# Shaping a nanobody interface on an Mrr domain protein

The starting design was a 118-residue nanobody, modelled against two neighbouring helices and the C-terminal tail of a type IV restriction endonuclease Mrr domain-containing protein from Thermoprotei.

Target: MVWTWTARKIAKLIRENGVLGKIASLYVASGHAVTLNVKVGEHRVDIVASKDNVKYAIKTHLTSNPVTPKEVEEIANASSKFNAKPTLLIYGSAKIPEETLSKAKELGVKLKRVRKITLTPH

Starting design: QVQLVEYGGGSVQAGGYLRLSCVASGSIYFILITGWYRQAPGKERELVASIFFYGITDYADSVKGRFTISRDNAKNTVYLQMNSLKPEDTAVYYCAAHIFDEDAHIYWGQGTQVTVSS

Backbone model:
């Protein structure tokens, strides 16, 4: 992939899409093609990322509230609709209770934590 | 607006090591990607290693396992540790960075010579 094109795509994602753009840019930097705000039937998937013919459906948890089993169920259900691997991405430090961990294991949902990305002027 | 200056080039025997530094200064808002390129005589400039914001790295196949890119954000400095150097690593090494602005503008350093003798 052309390095300059990747940098421009990342800058555009961040500029145009706020926190979702910052999260999506991590996938672009890892070689994925991304689409934001995908509607699958009555479900919404925040990010769809694809690489090497594998599709990932990503729901983001953006608040400090504890991560819930319902969020896990939602992404599992949405991802099954279009043969994508489900990920619940925790942006920041929200607690993941044991019941949420158990639900993720039961339904095969990947739980991924990422640190907040801050753009700070010098 | 942004200046990149490379340090650490020089001559070394095969099997040796060097550490290059790329120091960024000026009106730096947010660096998206910093990378090291090299150009050997008669060849085109090629990407050697890159480090994206958030710490994601990538390497050319020819240097994997031998070279390591790293960053010190407090010093606005990116390093290239070059181990197990070979004569074919001989080149001018350039630092380059994309800054977060409307065009993701790229900035280049002036280059530093690395020479590896057999």
């Amino acid at each position: 992939m052309v390095w300059t094109w990747t940098a421009r795509k990342i800058a555009k994602l961040i500029r145009e899409n706020g926190v979702l753009g910052k999260i999506a840019s991590l996938y672009v930097a890892s070689g994925h093609a991304v689409t934001l705000n995908v509607k699958v039937g009555e479900h919404r998937v925040d990010i769809v990322a694809s690489k090497d013919n594998v599709k990932y459906a990503i729901k983001t948890h953006l608040t400090s509230n504890p991560v819930t089993p319902k969020e896990v169920e939602e992404i599992a259900n949405a991802s099954s609709k279009f043969n994508a691997k489900p990920t619940l991405l925790i942006y920041g430090s929200a607690k993941i209770p044991e019941e949420t961990l158990s639900k993720a294991k039961e339904l095969g949902v990947k739980l991924k934590r990422v640190r907040k990305i801050t753009l700070t002027p010098h | 607006q942004v200046q990149l200056v490379e340090y650490g080039g020089g001559s070394v025997q095969a099997g040796g090591y060097l550490r290059l530094s790329c120091v960024a200064s000026g009106s730096i808002y947010f660096i998206l990607i910093t990378g090291w390129y090299r150009q050997a005589p008669g060849k085109e400039r090629e990407l050697v290693a890159s480090i994206f914001f958030y710490g994601i790295t990538d390497y050319a196949d020819s240097v994997k396992g031998r070279f390591t890119i790293s960053r010190d954000n407090a010093k606005n400095t990116v390093y290239l540790q070059m181990n197990s150097l070979k004569p074919e690593d001989t080149a001018v090494y350039y630092c380059a960075a994309h800054i977060f602005d409307e065009d993701a503008h790229i900035y280049w350093g002036q280059g530093t010579q690395v020479t590896v003798s057999s």

All structures and binding effects here are computed predictions, not experimental findings. Numbering runs sequentially along each chain, without an antibody scheme, and residues are the binder's unless labelled as the target's.

Framework residues Y37 and L47, along with residues from all three CDRs, surrounded target W3. CDR2 covered a hydrophobic patch around target I10, L26 and I117, CDR3 followed the first helix, and CDR1 reached the tail. This design was the first baseline, the best design so far against which each candidate was compared.

## CDR2 and the helical face

The first candidate was S50M+F52L. S50 had touched target W3, and F52 had spanned target W3, T6, I10 and A29. Evaluation suggested poorer binding, and no reliable pose emerged. Leucine may have covered too little of this surface, or methionine may have crowded the tryptophan.

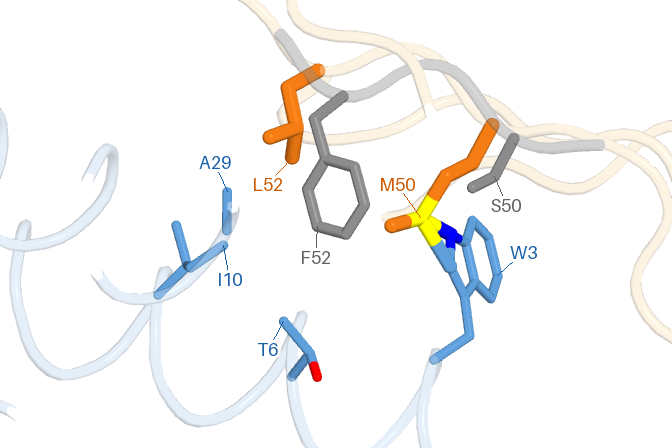
S50M and F52L beside target W3, T6, I10 and A29, with old side chains gray, new ones orange and target residues blue. Dashes in these pictures mark polar contacts in a single prediction; some don't hold up in repeat predictions, and the text doesn't count them.

A104D placed a negative charge where alanine had rested against target R8. Predicted affinity went down. The variant's placement was uncertain, but a nearby arginine was evidently not enough to make aspartate useful.

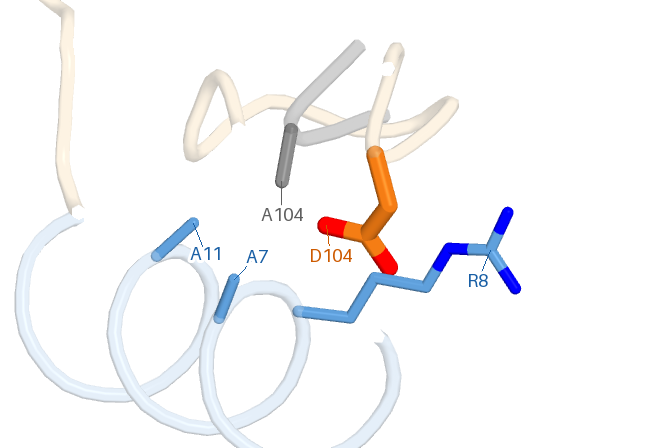
A104D, laid onto the baseline pose, near target A7, R8 and A11.

F53Y+A96F enlarged two side chains. F53 had contacted target I10, I14, S25, L26 and I117, while A96 had grazed target W3. The variant was dropped as a weaker predicted binder, with no dependable pose. A hydroxyl in a greasy patch or extra bulk beside the tryptophan could have been responsible.

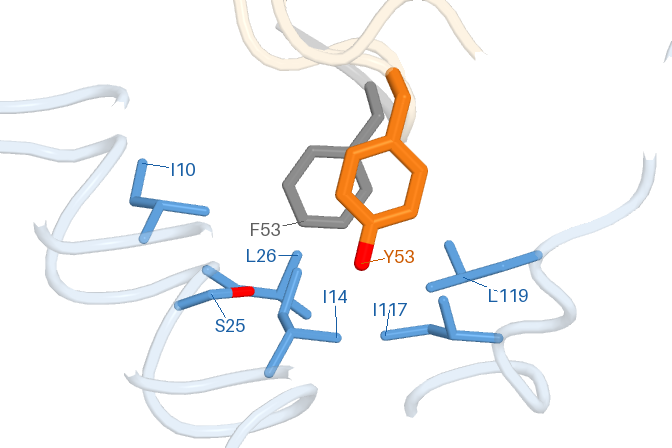
F53Y among target I10, I14, S25, L26 and I117.

Y54A+F100Q removed two rings. Y54 had lain against target L26, V114, R115 and I117 and hydrogen-bonded to the backbone of target R115, while F100 had covered target A11, I14 and L119. This binder was expected to stick less well than the baseline and could not be placed with confidence. Both mutations probably sacrificed hydrophobic contact.

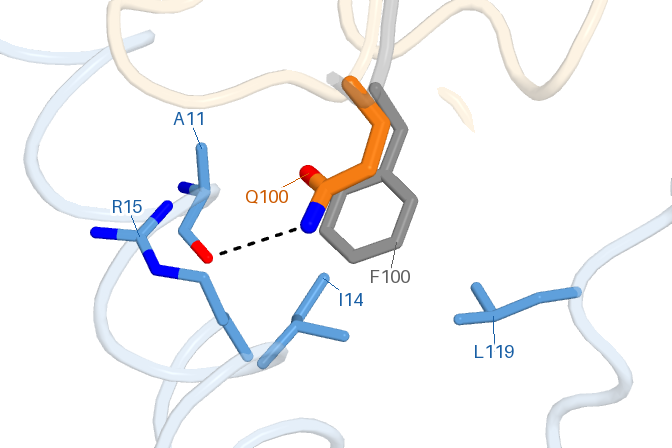
F100Q near target A11, I14, R15 and L119.

Y54N changed that tyrosine alone. Modelling suggested poorer binding and left the pose unresolved. Asparagine can form hydrogen bonds, but it probably lacked the reach and broad surface of tyrosine.

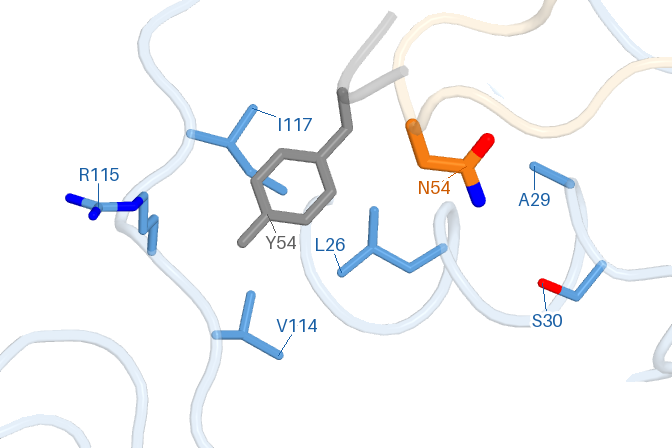
Y54N near target L26, V114, R115 and I117.

## CDR3 along the first helix

In H98F+F100L+A104D, the replaced histidine had touched target W3, T4 and A7, the phenylalanine target A11, I14 and L119, and the alanine target R8. Predicted affinity went up, and this became the baseline. F98 lay against target W3, A7 and R8, L100 kept contact with target A11, and D104 formed a salt bridge with target R15. Since A104D alone had fared worse, the gain presumably required one or both of the other mutations.

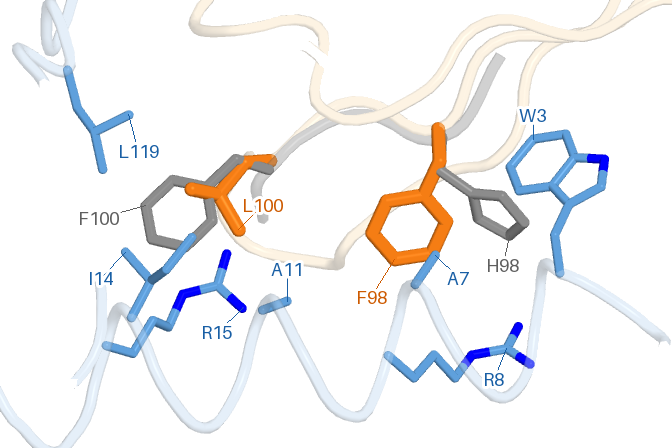
H98F and F100L near target W3, A7, R8, A11 and L119.

G35W+I106F introduced rings where G35 had skimmed target W3 and I106 had met target T4. The variant was set aside for weaker predicted binding. No trustworthy pose was found, perhaps because this end of the helix left little room.

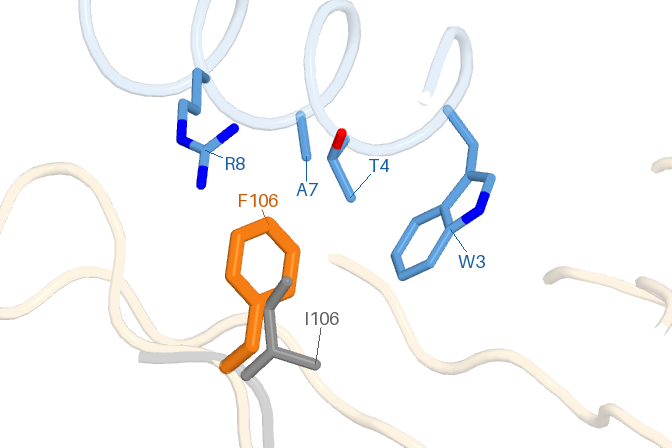
I106F beside target W3, T4, A7 and R8.

## CDR1 and the target's tail

F30N+I33V altered F30, which had leaned on target L119, and I33, which had touched target W3 and A7. This binder was predicted to hold better than the baseline and replaced it. N30 hydrogen-bonded to the backbone of target T120, V33 retained target W3, and F53 picked up target S25 and L26. An accessible stretch of backbone plausibly suited a polar partner, although neither mutation was tested alone.

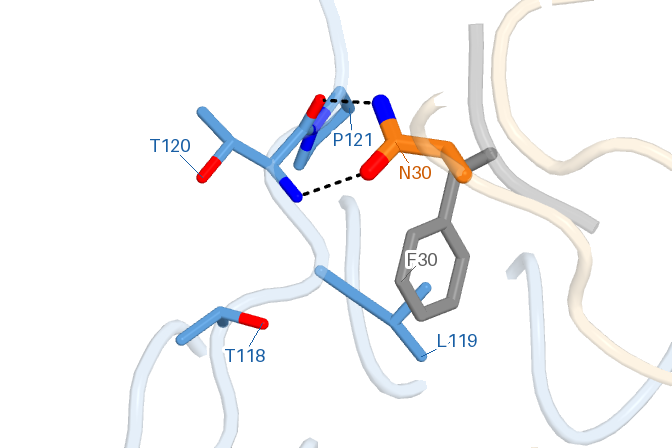
F30N beside target T118, L119, T120 and P121.

N30L exchanged that backbone-bonding amide for a hydrocarbon of similar size. The calculation suggested much poorer binding. Leucine contacted target I117 and L119, but the hydrogen bond vanished and F53 lost target L26 and L119. The new packing apparently could not compensate.

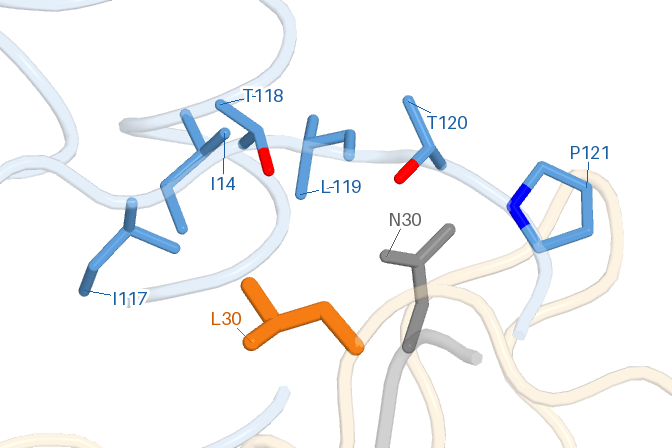
N30L near target I117, L119, T120 and P121.

## The central patch and its edges

S50T+F52S+I56F reworked CDR2. S50 had brushed target W3, F52 had covered target T6, I10 and A29, and I56 had met target L26 and A29. Predicted affinity fell sharply, with no convincing pose. Serine probably left a gap that a ring at position 56 could not fill.

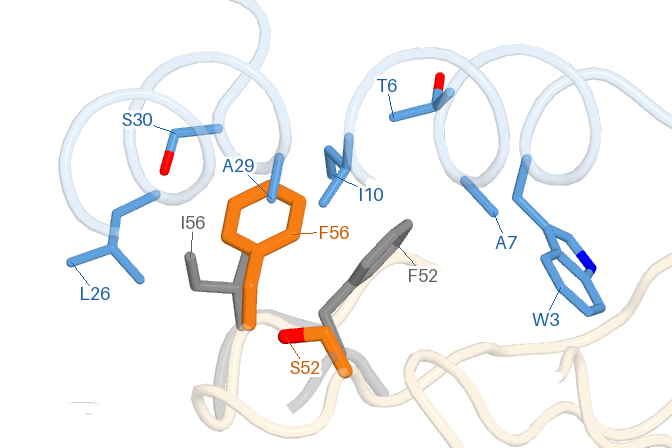
F52S and I56F, laid onto the baseline pose, near target T6, I10, L26 and A29.

F53Y+I56V+D101T changed F53, then against target S25, L26, I117 and L119; I56, against target L26 and A29; and D101, at the edge of target H122. The variant was dropped, its predicted binding far weaker. The backbone of T101 hydrogen-bonded to target R15, but Y53 kept only target I117 and L119, V56 made no lasting contact, and N30 lost its hydrogen bond. Uncovering target L26 may have contributed.

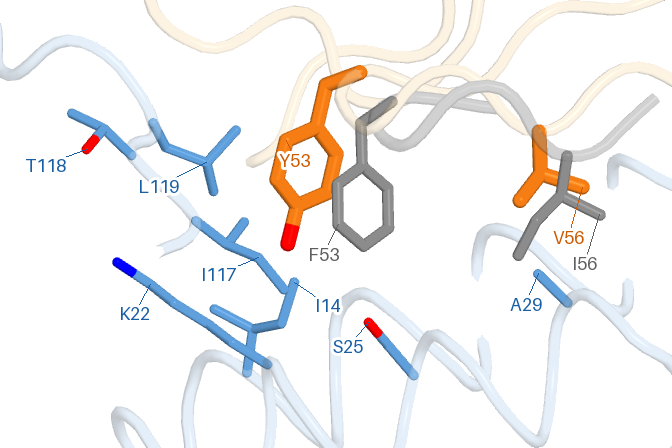
F53Y and I56V near target S25, A29, I117 and L119.

V33Y+A96W put large aromatics at two positions bordering target W3, where valine had packed and alanine had made only glancing contact. This binder was expected to stick far less well than the baseline. Its pose was undetermined, and crowding was a likely cause.

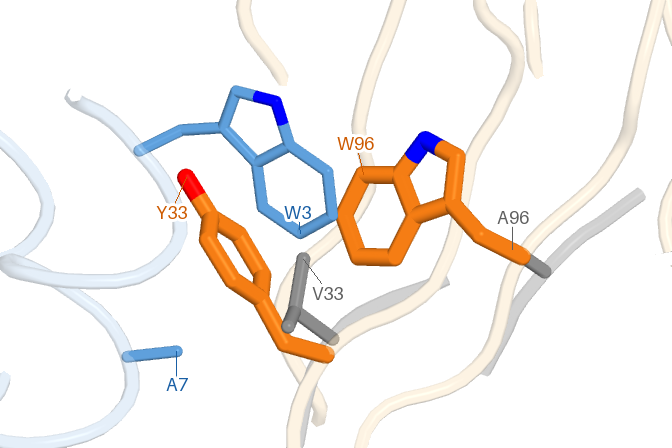
V33Y and A96W beside target W3 and A7.

N30S shortened the side chain bonded to the backbone of target T120. Evaluation suggested poorer binding. Serine nevertheless hydrogen-bonded to the backbone at target T120 and H122, while L100 lost target I14. These contacts did not clearly explain the decline, but hydrogen bonding alone evidently could not account for asparagine's advantage.

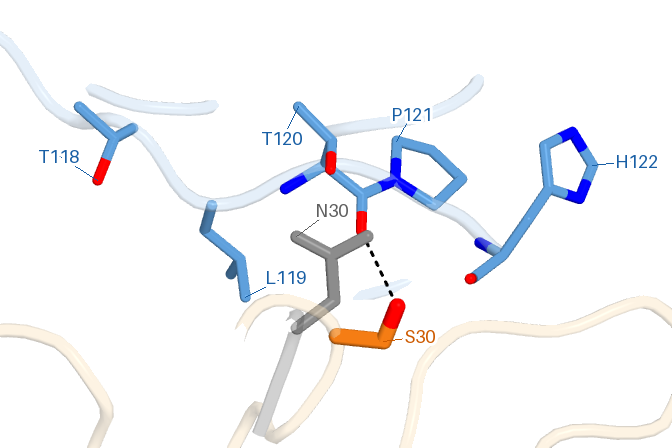
N30S beside target T120, P121 and H122.

F52I+L100K replaced the ring over target T6, I10 and A29 and the leucine against target A11, I14 and P121. Predicted affinity dropped steeply, and no pose was credible. Lysine brought a positive charge to a nonpolar site near target R15, and isoleucine may have been a poor substitute for a flat ring.

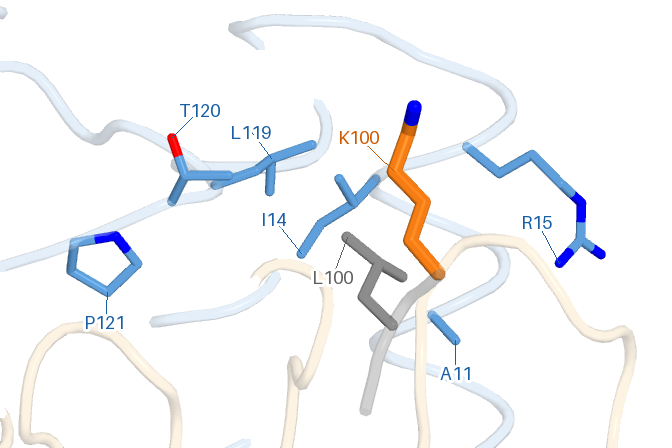
L100K near target A11, I14, R15 and P121.

I31M+L32A+Y54E altered I31, which had grazed target L119; L32, which had contacted target A7, I10 and A11; and Y54, which had lain along target L26, V114 and R115. The variant was discarded as a much weaker predicted binder, without a settled pose. Alanine and glutamate probably both gave up useful packing.

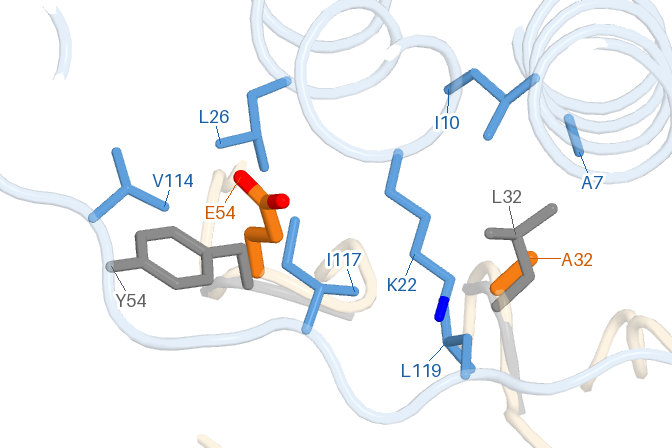
L32A and Y54E, laid onto the baseline pose, near target A7, I10, L26 and V114.

F53G+L100S stripped the side chains facing target S25, L26, I117 and L119 and target A11, I14 and P121, respectively. This binder was predicted to hold far more weakly than the baseline and could not be reliably positioned. Much of the hydrophobic patch was presumably left uncovered.

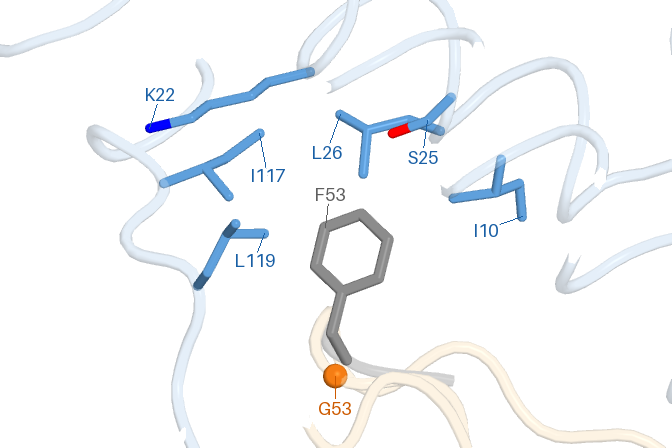
F53G near target S25, L26, I117 and L119.

S50R+F53Y changed the serine skirting target W3 and the phenylalanine spanning target S25, L26, I117 and L119. Modelling suggested poorer binding. R50 packed against target W3 and hydrogen-bonded to its backbone. Y53 hydrogen-bonded to target S25 and the backbone of target K22, but no longer touched target L26. The new bonds may not have repaid the cost of removing water from these polar groups.

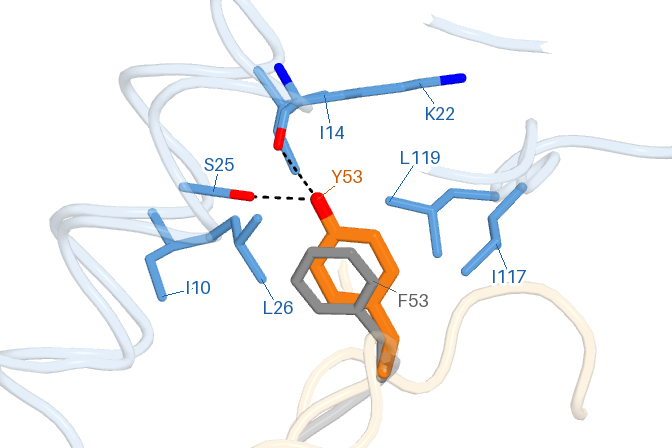
F53Y near target K22, S25, L26, I117 and L119.

L32I moved the branch point of the side chain resting on target A7, I10 and A11. Predicted affinity went up, making this the baseline. Isoleucine touched the same residues, while F53 gained target I10 and L100 traded target I14 for target L119. The altered shape may have helped these neighbours settle.

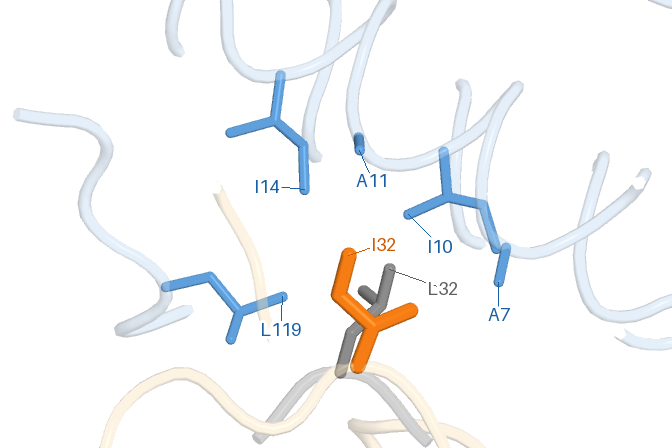
L32I against target A7, I10 and A11.

## The resulting interface

The best design carried F30N+L32I+I33V+H98F+F100L+A104D. Its predicted binding was far better than that of the starting design, although the modelled interface was only moderately certain.

Final design: QVQLVEYGGGSVQAGGYLRLSCVASGSIYNIIVTGWYRQAPGKERELVASIFFYGITDYADSVKGRFTISRDNAKNTVYLQMNSLKPEDTAVYYCAAFILDEDDHIYWGQGTQVTVSS

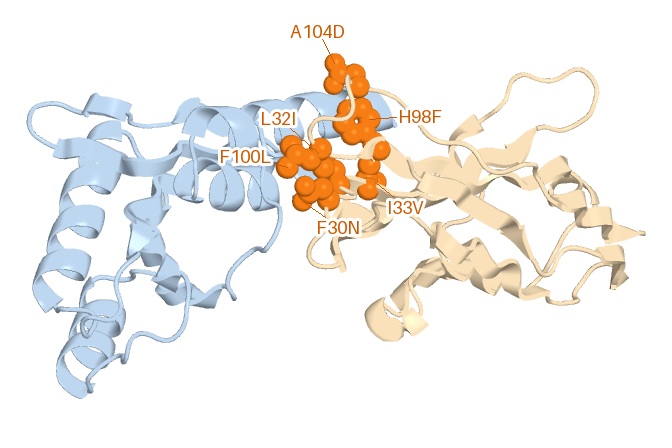
The final complex, with the target pale blue, the binder pale orange and side chains differing from the start shown as orange spheres.

The predictions favored a close-fitting, largely hydrophobic surface. Target W3 was enclosed by V33, Y37, L47, F52, F98 and I106, and candidates that added bulk at nearby positions 33, 35, 50 or 96 all fared worse. Phenylalanines at 52 and 53, with isoleucine at 56, covered the patch around target I10, L26 and A29. Every candidate that altered them lost ground, though each carried several mutations.

Single mutations gave the clearest preferences: isoleucine over leucine at 32 on the first helix, tyrosine over asparagine at 54 beside target R115, and asparagine over leucine or serine at 30, facing the backbone of target T120. In CDR3, the models favored F98, L100 and D104 as a set, although the D104 salt bridge was not among the final contacts. They disfavored designs that crowded target W3, cut back the central hydrophobic side chains or put polar groups at 53 or 100, even when new hydrogen bonds appeared.